# Varying a nanobody against an Immunity protein 30 domain-containing protein

The target is an Immunity protein 30 domain-containing protein from Bacillales.

Target sequence, possibly a single domain: METLIVSGRFKEVKDIYQTTDFETFKNDLLTLAYDNEHLSNYSVLVYLLFDTEDDKLHDLAFQVLSQPLCHIEGAYASSLYHAQRAVDLTDAADVKRLENLLFLNIVPEKIVSDEQAKSIAEKILVLDPTNEVAKDTLY

Starting nanobody, numbered sequentially along the chain: QLQLVESGGGLVQAGGSLRLSCTASGSTWNMGWFRQGPGKEREFVAYIDSYDDNIYYADSVKGRFTISRDNAKNTLYLQMNSLKSEDTAVYYCAARGVSDLPEKVWGKGTRVTVSS

Predicted complex (target, then binder):
């Protein structure tokens, strides 16, 4: 997978993506991104998203940008776009997707403001009253 | 500047175990282990992220190595089991600081030698 990604052979990566369990693909891509920090690890996800947009690919793009590639200028701001799209595609009903927005309140750039984070945390507690991430945000 | 100090390296027979430690001088964002074998480039071993403490391993160490950390002690661990001669390397701790967007900070390394 690494050779295909770093050489821009994204059609062949799509074949791997379509025939691999998503959690396996996700773990392999994040492992690779931590190993080589190559921008193509994000670019291949954009290629896949143009073919079929879903919340899982947006979540993976959010994680690649906010974690292994977070040193790249604009990575946290770009990860907000993906986290928000994943929330929108799940009609703001998936607690995990909403938690990603709270994560962007605690990153060094504080891309999500304290006011926005409180609003999101209140929404999470309606869906999951025992959520510890939302409680830590509010209290 | 954040400082990282590795310890726990040594000589061990194949099939044996070692536990590496990395102590940070302050709070860290994400942390990981890398290694450099003789005549090789530095390679990824394991990482623990700042998101959900998700853990990632290189394929060559999956099932044999376990990464963990103790945030109260600012210490990262690597438990290495079923050691092979291929695991012989200098092991480096790497981390990013909490308050900055700095480049990765590296420790000086700890040597692990696996004898047959």
């Amino acid at each position: 997978m690494e050779t295909l990604i770093v050489s821009g052979r994204f059609k062949e990566v799509k074949d791997i993506y379509q025939t691999t369990d998503f959690e396996t693909f996700k773990n392999d891509l994040l492992t690779l991104a931590y190993d080589n920090e190559h921008l193509s690890n994000y670019s291949v996800l954009v290629y896949l998203l143009f073919d079929t947009e879903d919340d899982k690919l947006h979540d993976l793009a959010f994680q690649v940008l906010s974690q292994p590639l977070c040193h790249i200028e604009g990575a946290y701001a770009s990860s907000l776009y993906h986290a928000q799209r994943a929330v929108d595609l799940t009609d703001a009903a998936d607690v995990k997707r909403l938690e990603n927005l709270l994560f962007l309140n605690i990153v060094p750039e504080k891309i999500v403001s304290d006011e926005q984070a409180k609003s999101i945390a209140e929404k999470i507690l309606v869906l999951d009253p025992t959520n510890e991430v939302a409680k830590d945000t509010l209290y | 500047q954040l400082q990282l100090v590795e310890s726990g390296g040594g000589l061990v027979q194949a099939g044996g175990s070692l536990r590496l430690s990395c102590t940070a001088s302050g709070s860290t964002w994400n942390m990981g282990w890398f290694r450099q074998g003789p005549g090789k480039e530095r390679e990824f071993v394991a990482y623990i992220d700042s998101y959900d403490d998700n853990i990632y391993y290189a394929d060559s160490v999956k099932g044999r190595f376990t990464i963990s950390r103790d945030n109260a002690k600012n210490t990262l661990y690597l438990q290495m089991n079923s050691l092979k001669s291929e695991d012989t390397a200098v092991y480096y701790c790497a981390a990013r600081g909490v308050s900055d967007l700095p480049e990765k900070v590296w420790g000086k390394g700890t040597r692990v030698t696996v004898s047959s």

All structures and binding outcomes described here are computed predictions, not measurements.

## 1. K104L

Consider K104L. Relative to the starting design, our first incumbent, predicted affinity falls sharply. Binder Lys104 forms a salt bridge with target Glu37, which uncharged leucine cannot maintain, and the candidate has no reliable placement on the target. The charge pair probably helps anchor the nanobody.

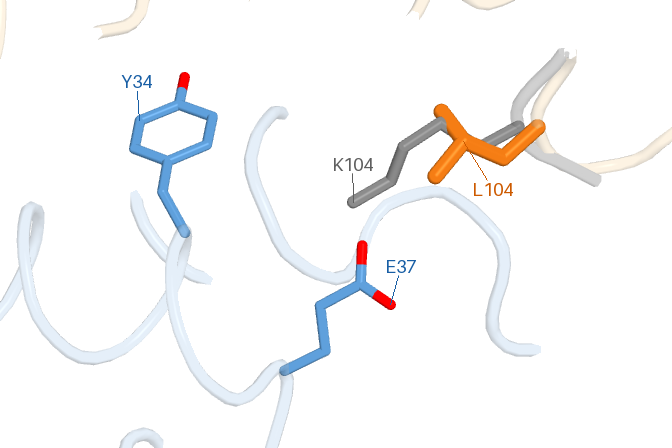
K104L laid onto the incumbent's pose, with the old side chain gray, the new one orange, and target Tyr34 and Glu37 blue. Each close-up shows one of several predicted models, with close polar atoms joined by dashes; the discussion ignores those that don't recur across predictions.

## 2. S50D and Y51K

Once S50D and Y51K are made, the modelled interaction is severely undermined. Binder Ser50 hydrogen-bonds to target Gln67, while binder Tyr51 nestles among target Phe62, Gln63, Gln67, Lys96, Asn100 and Phe103. The candidate's own contacts are uncertain. Replacing a ring with a positive charge near target Lys96 could be costly, but the two mutations cannot be judged separately.

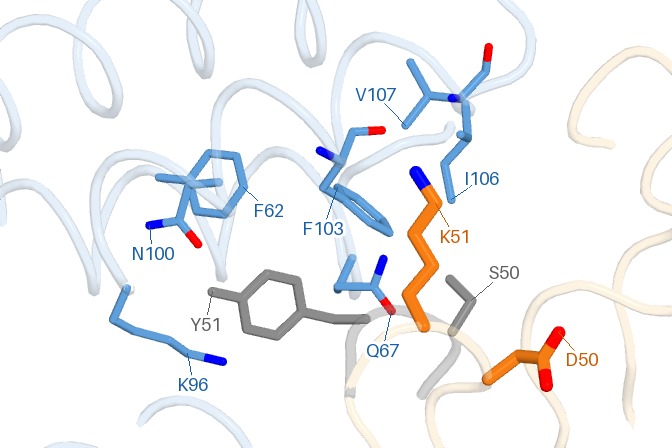
S50D and Y51K laid onto the incumbent's pose, near target Phe62, Gln67, Lys96 and Phe103.

## 3. N30E and D49N

N30E with D49N leaves the binder's predicted hold looser than the incumbent's. Binder Asn30 only grazes target Gln67, and binder Asp49 rests against target Tyr34. The mutations effectively move a negative charge from position 49 to 30, but without a dependable model of the new complex, the cause of the loss stays open.

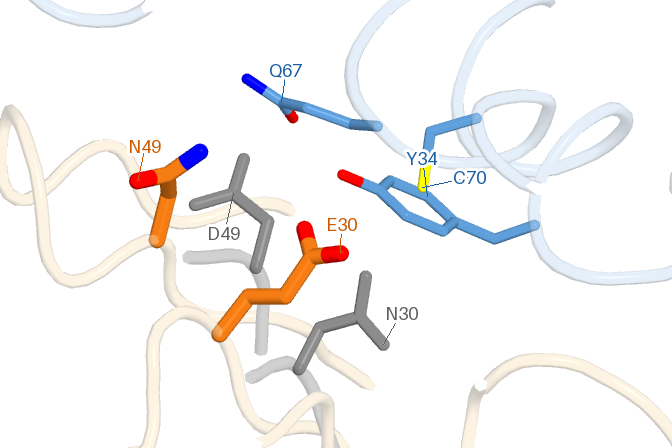
N30E and D49N beside target Tyr34, Gln67 and Cys70.

## 4. V98F and D100N

Following V98F and D100N, the target is expected to be bound far better. Binder Val98 scarcely reaches target Pro108, whereas the larger Phe98 lies against both Val107 and Pro108, a nonpolar surface suited to a ring. Binder Asp100 has no steady partner, but its asparagine replacement contacts target Glu109 and hydrogen-bonds to its backbone.

Removing a negative charge near that glutamate may help, as may the added packing. Both mutations are carried forward in the new incumbent.

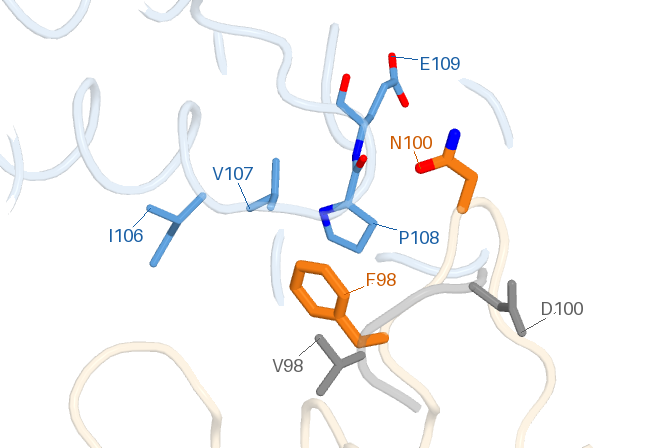
V98F and D100N beside target Val107, Pro108 and Glu109.

## 5. Y51F and D52E

Consider Y51F with D52E. Computed affinity drops far below the incumbent's. Binder Phe51 still meets target Phe62, Gln67 and Phe103, but loses tyrosine's contact with Gln63 and its hydrogen bonds to Asn100 and, through the backbone, Gln67. Binder position 52, previously unengaged, gains a salt bridge to target Lys96 but approaches the like-charged Glu99. The missing hydroxyl and the repulsion are both plausible causes.

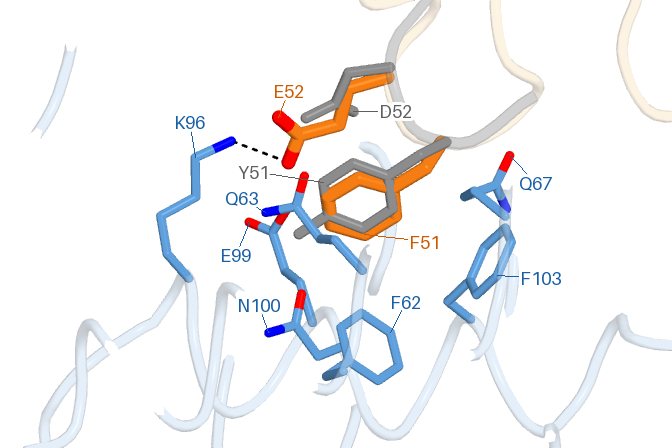
Y51F and D52E among target Phe62, Lys96, Glu99, Asn100 and Phe103.

## 6. F98P

Once F98P is made, the predicted interaction is greatly weakened. Where binder Phe98 covers target Val107 and Pro108, proline only brushes Pro108. Other contacts vanish too, including the hydrogen bond from binder Trp29 to target Tyr76, suggesting that proline's constrained backbone disturbs the fit of this particular loop sequence.

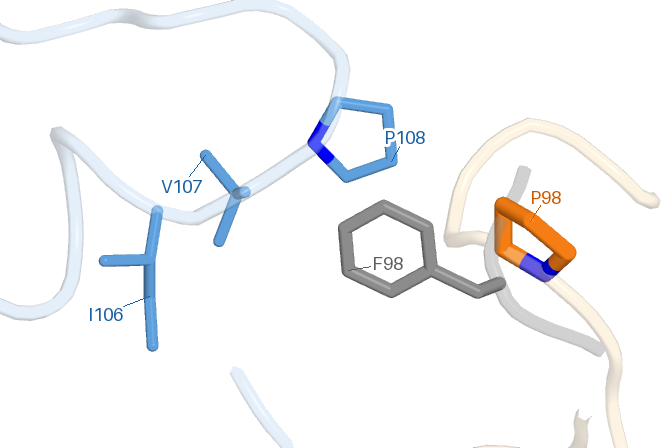
F98P beside target Ile106, Val107 and Pro108.

## 7. W29Y

W29Y leaves the modelled hold much looser. Binder Trp29 hydrogen-bonds to target Tyr76 and presses against Phe103, Val107 and Pro108. Tyrosine keeps most of this and adds hydrogen bonds to target Gln67 and the Ser66 backbone. However, it gives up Pro108, and binder Asn30 and Asp49 lose touch with target Tyr34. Extra hydrogen bonds apparently cannot replace the fit of the broad indole ring.

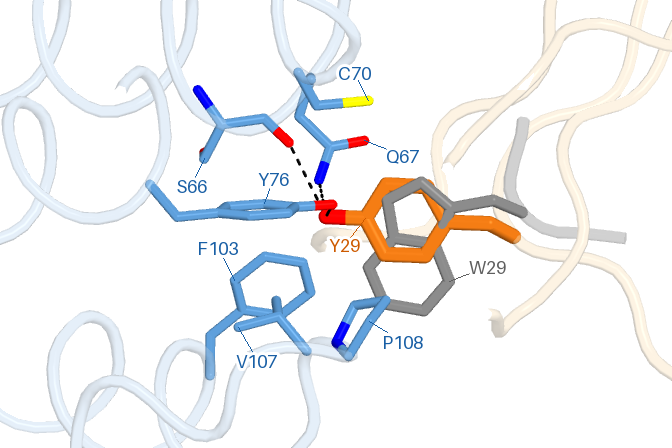
W29Y among target Ser66, Gln67, Tyr76, Phe103 and Pro108.

## 8. W29H and K104N

Following W29H and K104N, predicted binding is far worse, with no trustworthy arrangement of the complex. Histidine offers less nonpolar surface than tryptophan to target Phe103, Val107 and Pro108, and asparagine cannot form the salt bridge to target Glu37. Both binder positions are sensitive when changed alone, so both may contribute.

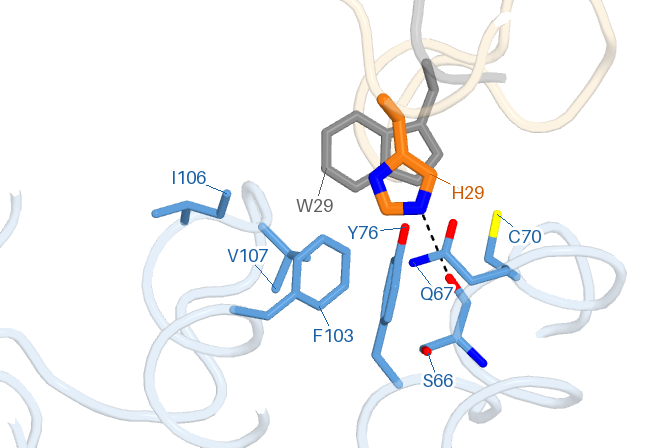
W29H near target Tyr76, Phe103 and Val107.

## 9. G97D

Consider G97D. Relative to the incumbent, predicted affinity is raised. Neither glycine nor aspartate makes steady contact with the target here. Nearby, however, binder Leu101 trades target Glu73 for Cys70, Tyr76 and Pro108, better company for a nonpolar side chain, while binder Ser50 loses a hydrogen bond to target Gln67. Replacing flexible glycine may favor a loop shape that seats the leucine well. G97D is carried forward.

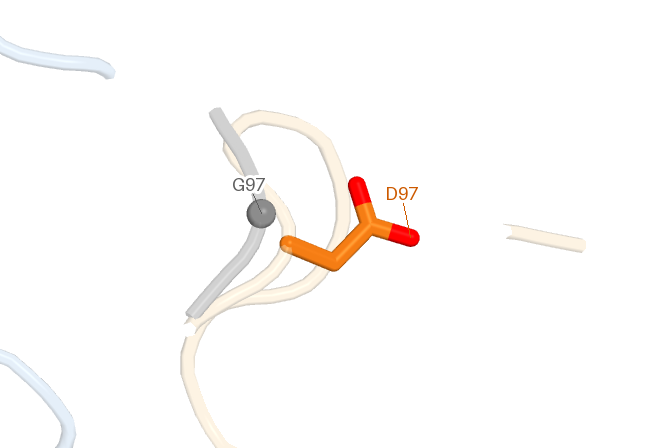
G97D, with no target residue close enough to draw.

## 10. F98P alongside Asp97

Once F98P is made in the new incumbent, the modelled interaction is roughly preserved. Binder Phe98 now leans only on target Pro108, and proline does the same, while binder Asp52 gains a salt bridge to target Lys96. Compare candidate 6: the cost of a mutation can depend on its neighbor. With no clear gain, Phe98 stays.

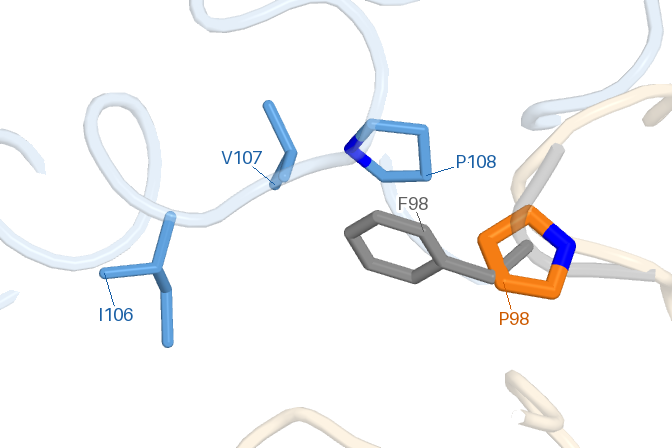
F98P near target Ile106, Val107 and Pro108.

## 11. D49S and Y56M

D49S with Y56M leaves the predicted grip far looser and the binder's placement uncertain. Binder Asp49 contacts target Tyr34 and Gln67, and binder Tyr56 lies across a target helix at Leu30, Thr31 and Tyr34. A shorter serine and a flexible methionine may cover this surface poorly, though their shares of the loss are unknown.

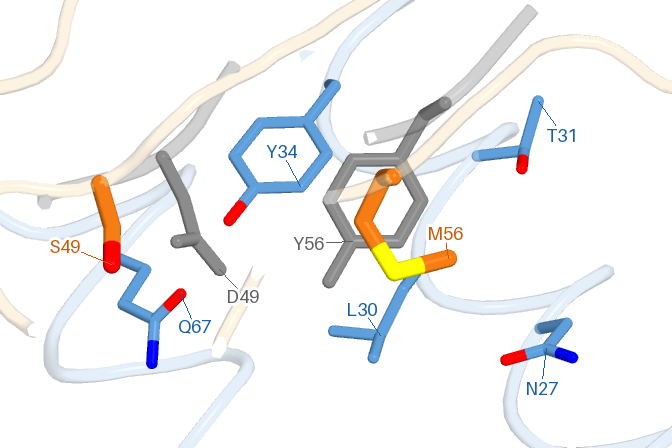
D49S and Y56M near target Leu30, Thr31, Tyr34 and Gln67.

## 12. I55T

Following I55T, the target is expected to be bound better. Both isoleucine and the smaller, more polar threonine merely skim target Asn27, so direct contacts do not explain the gain. Binder Asp52 picks up a salt bridge to target Lys96, hinting at an indirect effect, although that bridge accompanies no gain in candidate 10. I55T is carried forward.

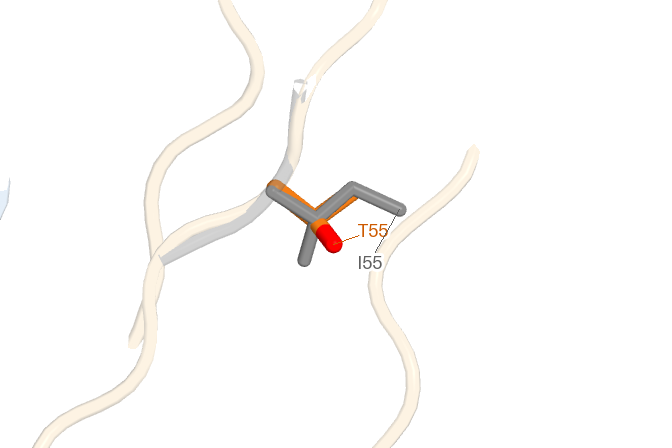
I55T, with no target residue near enough to show.

## 13. Y47N

Consider Y47N. Computed affinity is lower than the incumbent's. Binder Tyr47 sits against target Tyr34, and so does asparagine. The partner is unchanged, but a small polar amide probably offers that ring a poorer surface than another aromatic does.

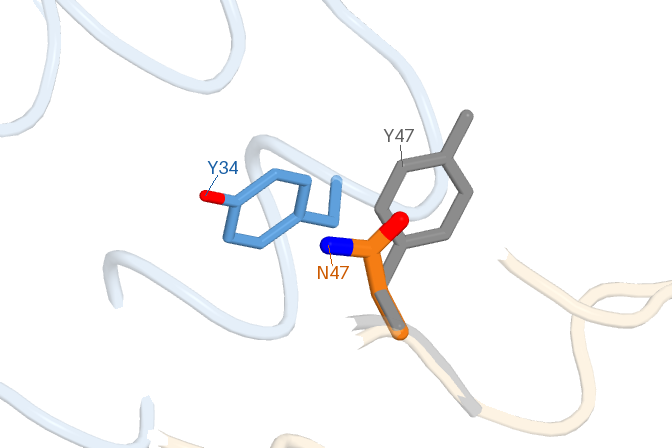
Y47N beside target Tyr34.

## 14. W29F and D49Y

Once W29F and D49Y are made, the predicted interaction is badly undermined, and no convincing complex emerges. Phenylalanine cannot supply the hydrogen bond from binder Trp29 to target Tyr76. Binder Asp49 now makes only glancing contact with target Tyr34 and Gln67, yet a bulky tyrosine might crowd them. Either mutation could be responsible.

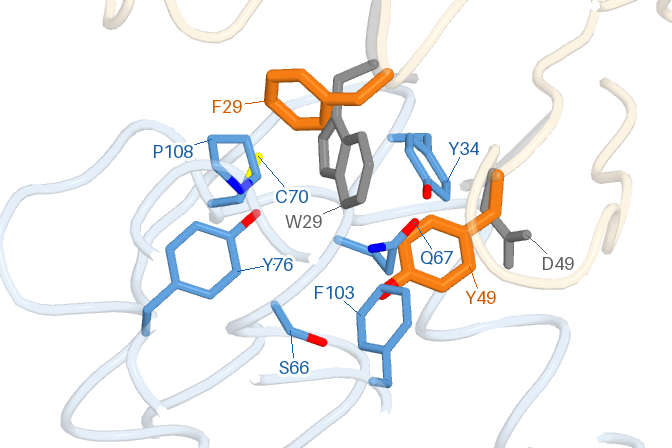
W29F and D49Y laid onto the incumbent's pose, near target Tyr34, Gln67, Tyr76 and Phe103.

## 15. S50Y

S50Y leaves the modelled hold looser. Binder position 50 keeps its backbone hydrogen bond to target Gln67, but the added ring finds no new partner. Meanwhile, target Tyr34 gains contact with binder Asp49 and loses binder Phe44, so the extra bulk may shift how the nanobody sits.

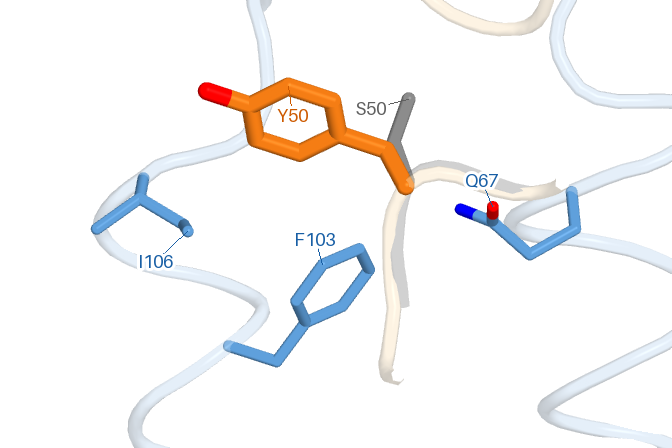
S50Y near target Gln67, Phe103 and Ile106.

## 16. Y51A

Following Y51A, binding is predicted to be far worse. Of the pocket that binder Tyr51 fills, alanine reaches only target Phe103. The hydrogen bonds to target Gln67 and Asn100 disappear, as does the bridge from binder Asp52 to target Lys96. This single mutation shows the importance of the tyrosine, which candidates 2 and 5 could only suggest.

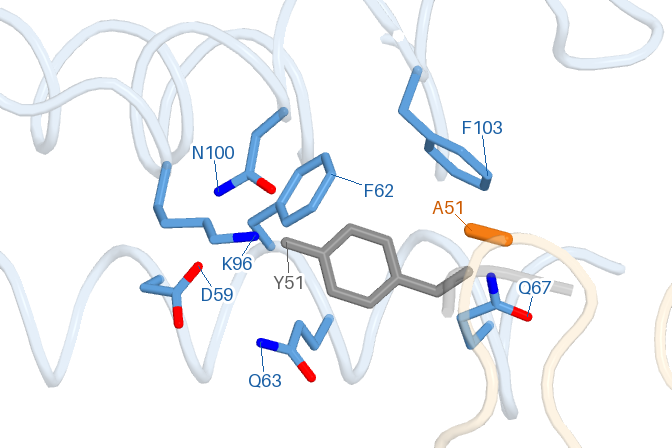
Y51A among target Phe62, Gln63, Gln67, Asn100 and Phe103.

## 17. F98H and P102I

Consider F98H with P102I. Predicted affinity falls steeply. Binder His98 still rests on target Pro108, and binder position 102 remains at the fringe of target His71. Binder Tyr51 loses its backbone hydrogen bond to target Gln67, but contacts at the mutated sites do not explain so large a drop.

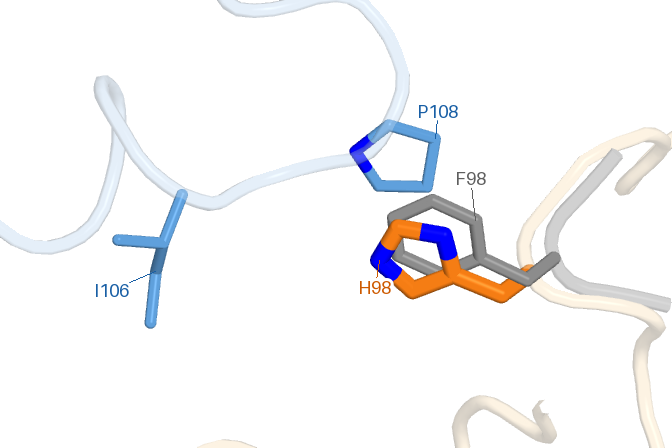
F98H beside target Ile106 and Pro108.

## 18. D52Y and F98I

Once D52Y and F98I are made, the computed interaction is about as strong as the incumbent's. Binder position 52 exchanges its salt bridge with target Lys96 for a hydrogen bond to Glu99. Binder Ile98 maintains contact with target Pro108, and binder Leu101 adds target His71. The mutations may be individually neutral or may offset each other, and neither is kept.

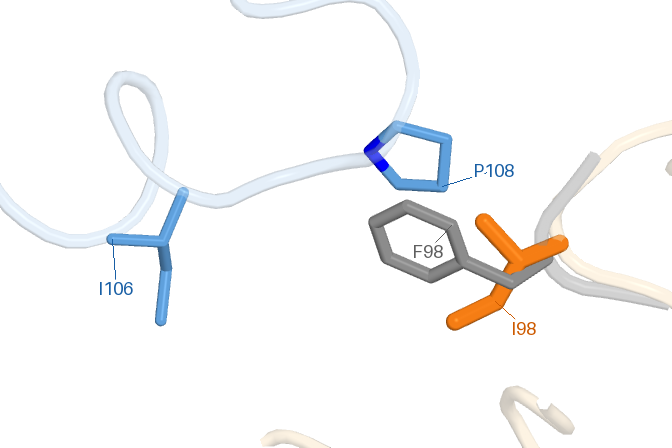
F98I beside target Ile106 and Pro108.

## What this target wants from a binder

The best design overall is candidate 12, which carries I55T, G97D, V98F and D100N and is predicted to bind far better than the start.

Final sequence: QLQLVESGGGLVQAGGSLRLSCTASGSTWNMGWFRQGPGKEREFVAYIDSYDDNTYYADSVKGRFTISRDNAKNTLYLQMNSLKSEDTAVYYCAARDFSNLPEKVWGKGTRVTVSS

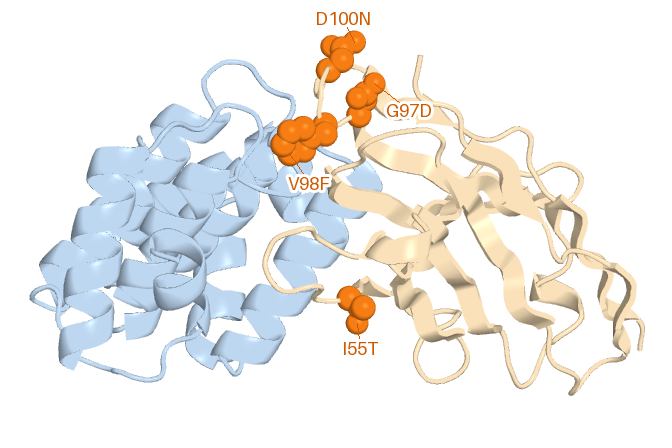
The whole final complex, with the target pale blue, the binder pale orange, and side chains that differ from the start as orange spheres.

The predictions favor aromatic anchors with well-placed polar groups. Binder Trp29 covers target Phe103, Val107 and Pro108 while hydrogen-bonding to Tyr76. Binder Tyr51 fits against target Phe62 and Phe103 while hydrogen-bonding to Asn100. Further rings at binder Phe44, Tyr47 and Tyr56 gather around target Tyr34. Charges complete the fit: binder Arg96 and Lys104 pair with target Glu37, whereas the bridge from binder Asp52 to target Lys96 appears replaceable.

In the binder's loops, the predictions favor Thr55 and Asp97, probably for indirect reasons, and a nonpolar Leu101 against target Cys70, Tyr76 and Pro108. Binder Phe98 and Asn100 help when introduced together, and with Asp97 present, position 98 seems to accept other nonpolar residues.

They disfavor shrinking the rings at binder positions 29, 47 and 51, removing the positive charge at 104, and placing a bulky ring at 50.